Tuning a minibinder against a probable redox protein from Bacillota

The starting design is a 65-residue minibinder that lays two helices across its target, a C_GCAxxG_C_C family probable redox protein from Bacillota.

Target sequence: MSKHLDIAKEERTNGPANCCQAVILAYADEIGLSREQAMKLGSNFGAGMKCGSVCGAITGGLMVTGMLGKDGNEFRKAMKDSHGGFIDCKDLLKASAEKGEDKKTHCDGLIFDAVKLIED

Starting binder: QLSFSSLSEAQRKALRKFEQMEKAFGQTFALLMKEDPGNERLMRLFEKAFENMYNAMMQEFEELQ

This is the structural model for those sequences.
């Protein structure tokens, strides 16, 4: 069981974190970031950089893998391959809505998948 | 063969994503460094985060040919 996944779940249930912030917060202790620093780092990347662009869970994962010294392209490809080849928040939400999935469930799924991929 | 006028619509969208990312990082860098301006460790962590995002978007661009 991933401690990082437990943190992400708590932050999405009990806190104000956006998708990017939640991924960063899951790994903040390991990276050596304060909660304040992690929240600020992800603040401009929610809702696809506030314009429906690259998904916040993907931007957050790229930041975390970079700060941990891991290969960001492996992370990007894995997220893309498991999510229909899309990386943009707008495209991912459209695909999810066509399946009848609510937005919160969709976004949390992406966050949790990102957190798992970073560890594994 | 990579002149700007020969880029596809998908390639131009990818370059716009890079521009959006640079803007978001610039705002984030200003926010973090204003509160902790002498923190070299934080600066290096930020650089690593940016490099990964930059490289990912360059790879997205290259895959769109």
């Amino acid at each position: 069981m991933s401690k990082h996944l437990d943190i992400a779940k708590e932050e999405r249930t009990n806190g104000p974190a956006n998708c990017c912030q939640a991924v960063i917060l899951a790994y903040a202790d390991e990276i050596g970031l304060s909660r304040e620093q992690a929240m600020k780092l992800g603040s401009n990347f929610g809702a696809g950089m506030k314009c429906g662009s690259v998904c916040g869970a993907i931007t957050g994962g790229l930041m975390v893998t970079g700060m941990l010294g891991k290969d960001g392209n492996e992370f990007r490809k894995a997220m893309k391959d498991s999510h229909g080849g899309f990386i943009d928040c707008k495209d991912l939400l459209k695909a999810s809505a066509e399946k009848g999935e609510d937005k919160k469930t969709h976004c949390d799924g992406l966050i949790f998948d990102a957190v798992k991929l970073i560890e594994d | 063969q990579l002149s700007f006028s020969s880029l596809s619509e998908a390639q131009r969208k990818a370059l716009r994503k890079f521009e959006q990312m640079e803007k978001a990082f610039g705002q984030t860098f200003a926010l973090l460094m204003k509160e902790d301006p002498g923190n070299e460790r934080l600066m290096r962590l930020f650089e690593k985060a940016f490099e990964n995002m930059y490289n990912a978007m360059m790879q997205e661009f290259e895959e769109l040919q």

At the center of the interface, binder residues F25, A49 and M53 meet a hydrophobic surface formed by the target's F45, L62, M63 and M67. Salt bridges lie around the edges. A structure prediction model's assessment of the interface is the basis for every effect described here, so structures and outcomes are computed, not measured. Each mutant is made from, and compared with, the best design so far, called the template.

1. What happens with K17H and A49N, when K17 forms a salt bridge with target D88 and A49 rests against target M63 and M67? The result is a large predicted loss, and the binder can no longer be placed reliably. A polar amide may be poorly suited to the space beside the methionines, though the two substitutions cannot be judged separately.

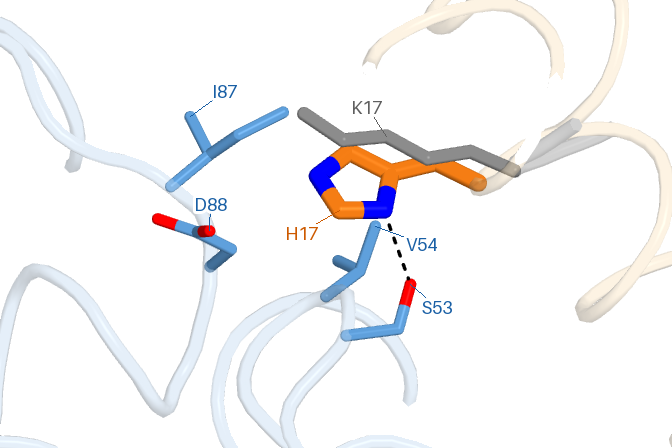
K17H near target S53, V54, I87 and D88, with the old side chain gray, the new one orange and target residues blue. Dashes in these pictures mark polar contacts in a single prediction; a bond that most other predictions lack is treated as absent in the text.

2. L31 leans on target K40, while E60 pairs with target R76 and K80 and touches I87. How do L31F and E60L fare? This mutant is expected to be a weaker binder. F31 still meets K40, but L60 only grazes R76 and I87. Leucine cannot form salt bridges, which is the likeliest cause.

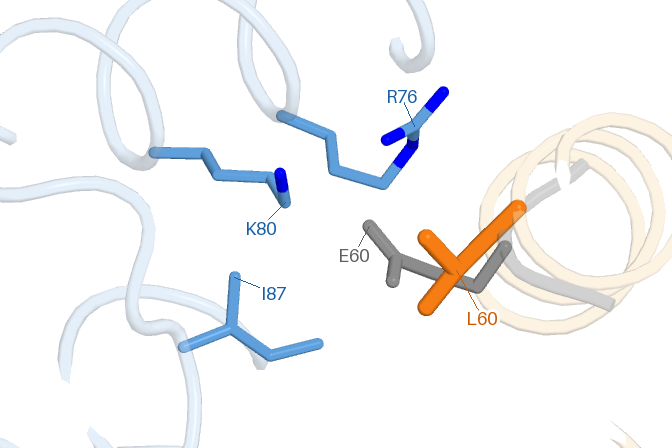
E60L beside target R76, K80 and I87.

3. What do Q20N and L45F do, given that Q20 touches target M49 and C51 and hydrogen-bonds to S53, and L45 contacts target I31 and M67? They bring a predicted loss. The shorter N20 keeps its packing without the hydrogen bond, and F45 additionally reaches target L33. Either reduced reach at 20 or an awkward ring at 45 could be responsible.

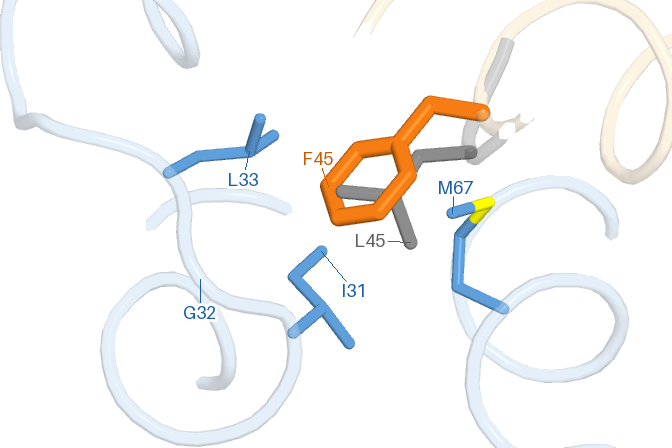
L45F with target I31, G32, L33 and M67.

4. A24 sits against target F45, and M57 against target V54 and I87. What follows from A24L and M57F? A predicted gain follows, and this mutant becomes the template. L24 spans target N44, F45 and M49, while F57 meets M49 and V54. The binder's Q20 shifts its hydrogen bond to the target's M49 backbone, and N52 adds one to the backbone of target K70. Fuller hydrophobic packing around M49 probably helps, although neither substitution can be credited alone.

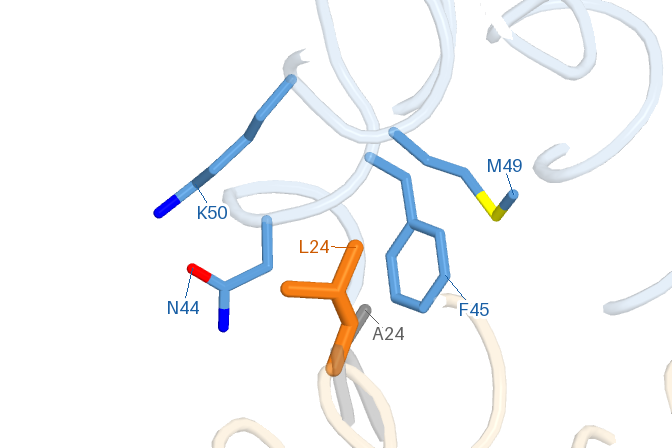
A24L among target N44, F45, M49 and K50.

5. Do L2K and L31A matter, with L2 in a loop that makes no lasting contact and L31 lying on target K40? Predicted binding is about the same, so the template stays. Neither new residue engages the target, which suggests that the leucine's contact with K40 is dispensable.

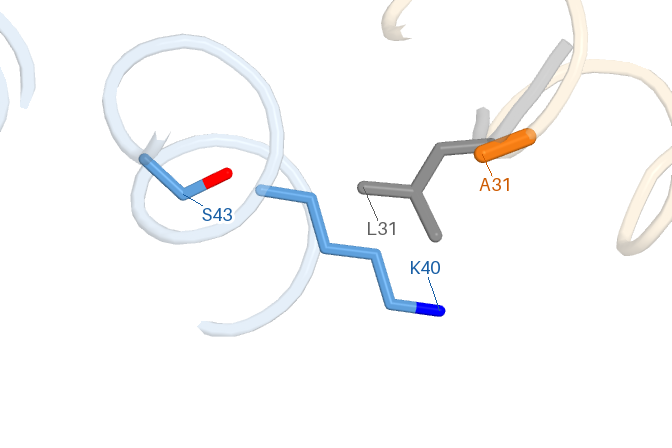
L31A near target K40 and S43.

6. L32 lies against target Q37 and K40, and the loop residue N39 brushes Q37. What is the effect of L32G and N39K? A weaker binder is expected. G32 retains only a faint contact with K40, K39 has no stable partner, and the binder's M21 leaves target M49. Glycine removes packing surface and tends to destabilize helices, either of which might explain the result.

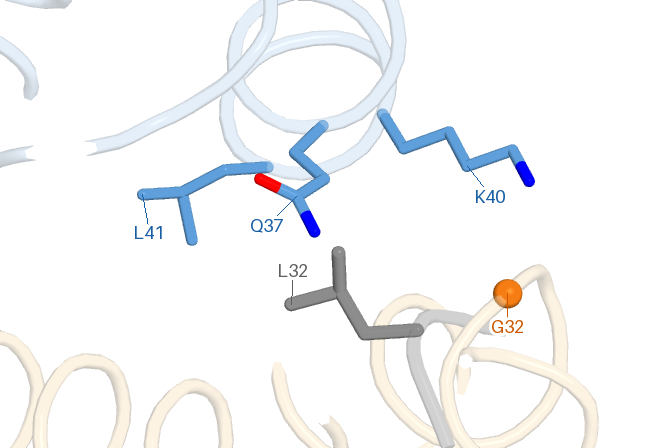
L32G beside target Q37, K40 and L41.

7. What comes of A56G and E63K, where A56 touches target L62 and E63 forms salt bridges with target R76 and K80? The predicted loss is large, with no dependable binding arrangement. Lysine would bring a positive charge toward a positive patch, and glycine would remove a methyl group from beside L62, so both are plausible causes.

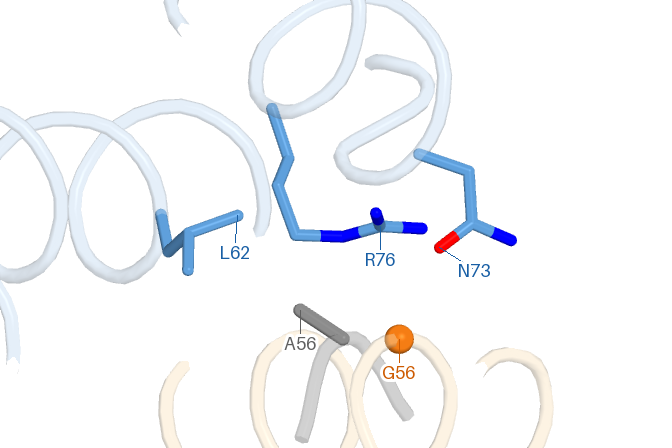
A56G with target L62, N73 and R76.

8. K48 contacts target M67, and E63 pairs with target R76 and K80. How does the binder respond to the neutral amides of K48Q and E63N? It is expected to bind much more weakly. Q48 only skims target G66 and M67, and N63 loses hold of the target. Together with the previous mutant, this points to a need for negative charge at 63, though both carry a second substitution.

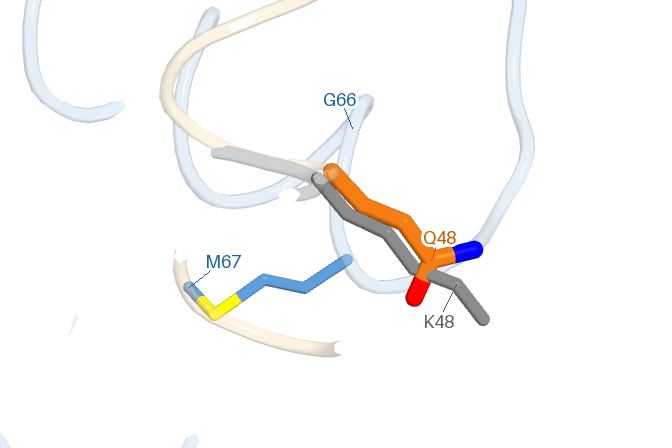
K48Q next to target G66 and M67.

9. What if K48H and A56N replace the lysine on target M67 and the alanine on target L62? There is a large predicted loss, and the binder's placement becomes too uncertain to read contacts. Asparagine may be too polar or bulky beside L62, and histidine may be a poor stand-in for lysine's flexible chain.

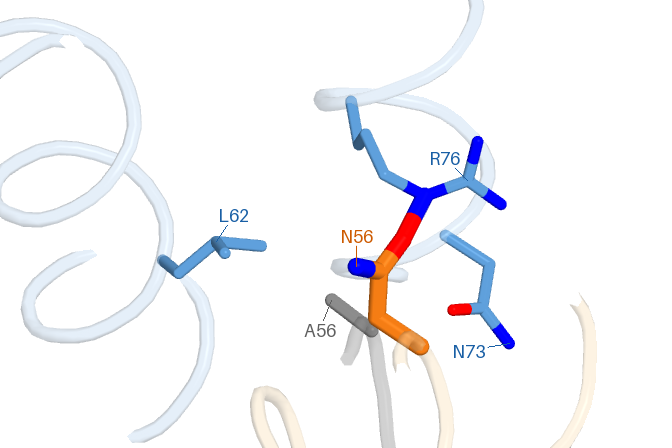
A56N near target L62, N73 and R76.

10. L24 covers target N44, F45 and M49, while N39 lightly touches target Q37. Where do L24H and N39D lead? They lead to a predicted loss. H24 keeps the same neighbors and hydrogen-bonds to the M49 backbone, but the binder's Q20 loses its own bond and packing there, and D39 makes no lasting contact. The new bond seems merely to replace an old one while putting a polar ring on a hydrophobic patch.

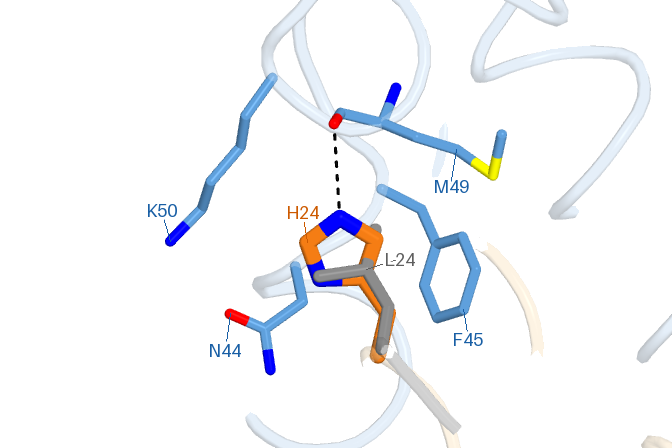
L24H among target N44, F45, M49 and K50.

11. Neither A14 nor E47 is in regular contact with the target. What do A14M and E47D change? The mutant is expected to be a stronger binder, and both substitutions enter the template. M14 and D47 also stay off the target. Elsewhere, K48 picks up target G66 and Q59 loses target N73, small shifts that do not explain the result.

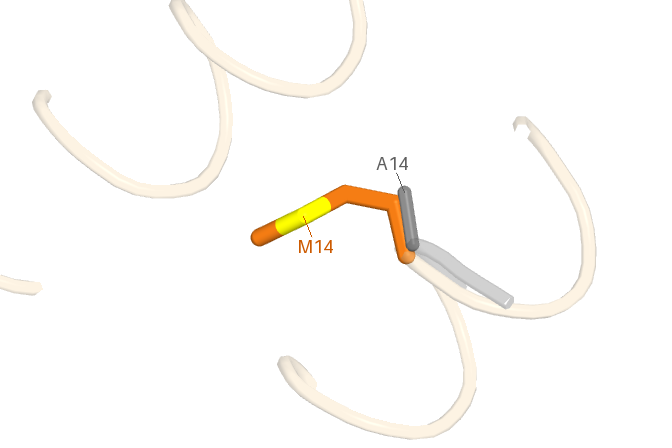
A14M, with no target residue close enough to draw.

12. How do K17A and F46L turn out, given K17's salt bridge to target D88 and F46's contact with target L41? They give a predicted gain and are carried forward. A17 sits lightly by target M49, S53 and V54, and L46 still meets L41. The binder's K13 now pairs with D88, while Q59 settles against target N73 and R76. A lysine one helical turn away apparently takes over the charge pairing, but which substitution drives the improvement is unresolved.

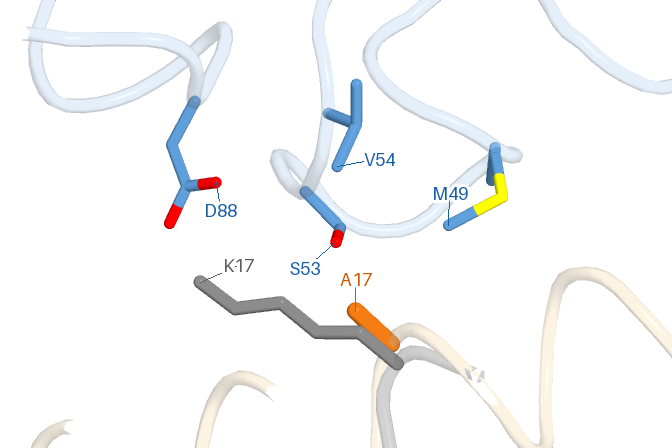
K17A with target M49, S53, V54 and D88.

13. A10 and F50 both lie in helices, without a stable target partner. What happens with A10P and F50G? The prediction is essentially unchanged, and the template is retained. Neither new residue contacts the target. Proline and glycine often weaken helices, but any such cost does not show in this assessment of the interface.

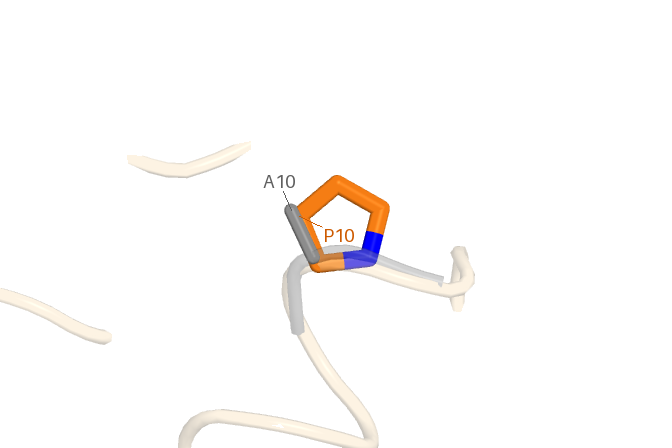
A10P, with no target residue near enough to show.

14. L24 spans target N44, F45 and M49, while N52 touches target G66 and hydrogen-bonds to T65 and the backbones of L62 and K70. What results from L24A and N52S? Expected binding holds about level, and the template stays. A24 keeps N44 and F45, and S52 keeps the bond to L62, so these contacts may suffice. The result hints that F57 mattered more than L24 in mutant 4, although N52S clouds the comparison.

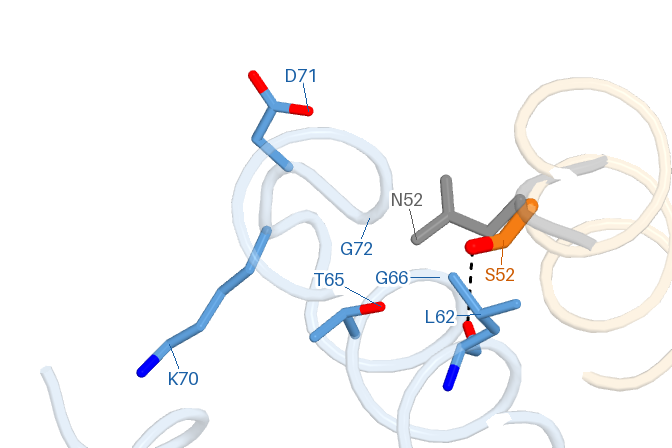
N52S beside target L62, T65, G66, K70, D71 and G72.

15. What do L42M and A49L bring, when L42 grazes target L33 and Q37 and A49 nestles against target M63 and M67? The pair is expected to make a weaker binder. M42 engages its neighbors more fully and L49 reaches target L41, yet the binder's F25 loses target F45 and M63, and its L45 loses target I31. Extra bulk at 49 probably props the surfaces apart.

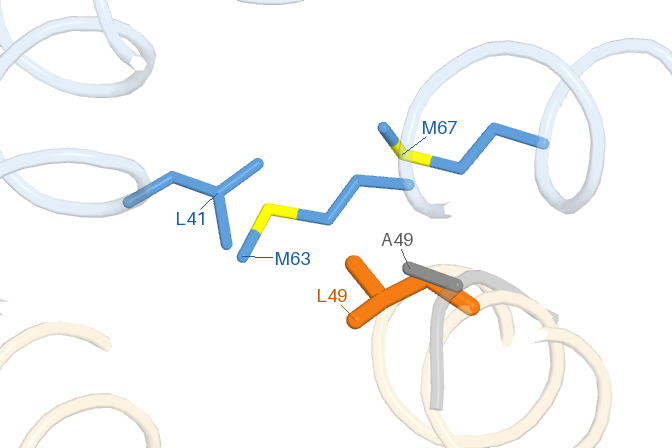
A49L against target L41, M63 and M67.

16. A56 rests on target L62, and E60 pairs with target R76 and K80 beside I87. How do A56L and E60S compare with the template? They produce a large predicted loss. L56 adds target V54 and R76, but S60 forms no salt bridges, and the binder's F57 and Q59 lose target T59 and R76, respectively. As in mutant 2, removing the charge at 60 is a likely cost, perhaps compounded by crowding at 56.

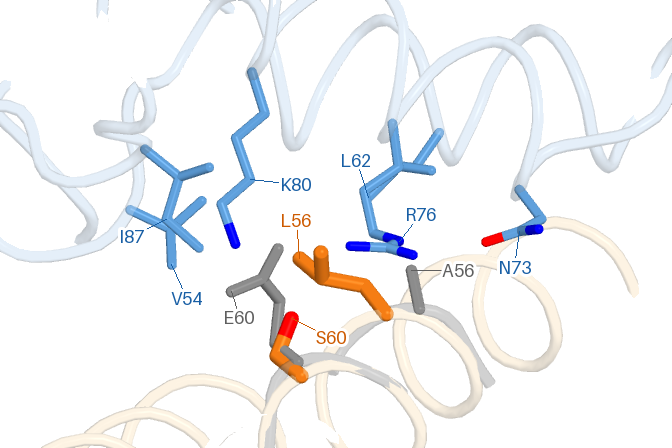
A56L and E60S with target V54, L62, N73, R76, K80 and I87.

17. What is the effect of K48F and F57V, with K48 on target G66 and F57 across target M49, V54 and T59? Binding is predicted to weaken. F48 makes only glancing contact with target G66 and M67, and V57 gives up the ring's partners, just brushing target L62. Valine is probably too short for this site, though the change at 48 may contribute.

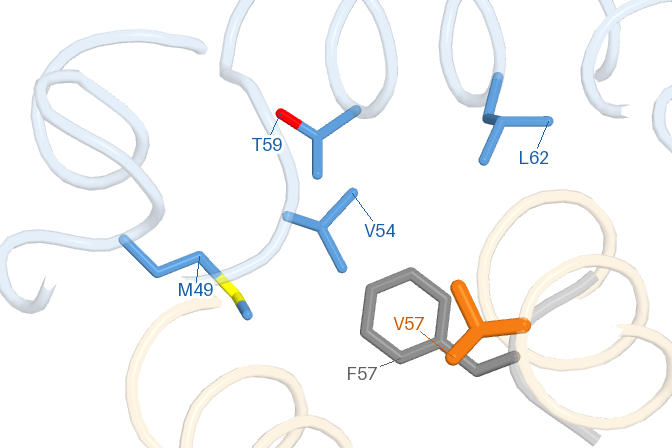
F57V near target M49, V54, T59 and L62.

18. A30 has no consistent target contact, whereas M53 sits among target F45, T59, L62 and M63. What follows from A30D and M53L? There is no clear predicted gain or loss, so neither is kept. D30 stays off the target, L53 retains all those partners except F45, and the binder's L46 loses target L41. Leucine appears to preserve enough of the hydrophobic packing.

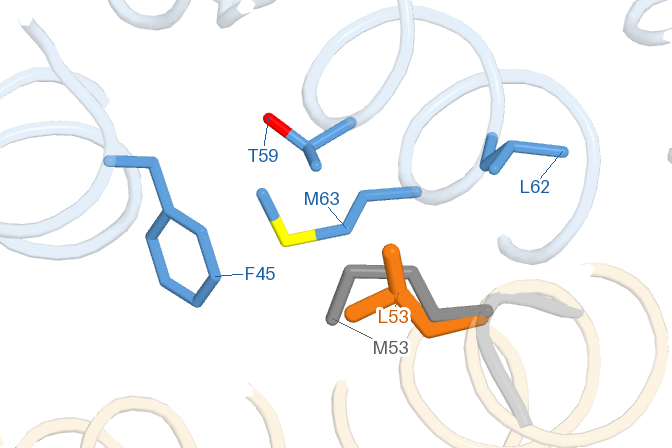
M53L among target F45, T59, L62 and M63.

The best design overall is mutant 12, which carries A14M, K17A, A24L, F46L, E47D and M57F. It is expected to be a much stronger binder than the starting design, and its interface is predicted with confidence.

Final binder: QLSFSSLSEAQRKMLRAFEQMEKLFGQTFALLMKEDPGNERLMRLLDKAFENMYNAFMQEFEELQ

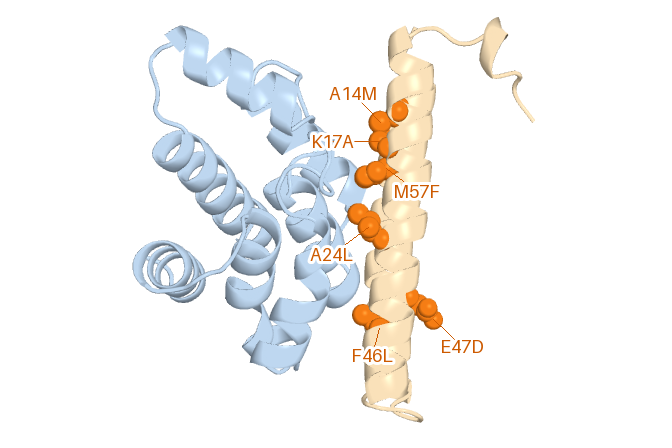
The final complex, with the target pale blue, the binder pale orange and side chains that differ from the start as orange spheres.

Against this target, the predictions favor a closely fitted hydrophobic center with complementary charges at its edge. Because substitutions came in pairs, the preferences at single positions are inferences. The center uses the binder's F25, methionine or leucine at 53, and a large ring at 57 facing target M49 and V54. Leucine or alanine serves at 24, while alanine is favored at 49 and 56, where space seems tight. At the edge, the predictions favor glutamates at 60 and 63 facing target R76 and K80. The best design also keeps a lysine within reach of target D88, a lysine at 48, leucines at 32 and 45, and hydrogen-bonding side chains at 20 and 52.

The changes to avoid are those that accompany predicted losses: removing or reversing the negative charge at 60 or 63, putting larger or polar residues at 49 or 56, placing histidine at 24, shrinking 57 to valine, and introducing glycine at 32 or 56. Binder positions 2, 10, 30, 31 and 50 appear more tolerant.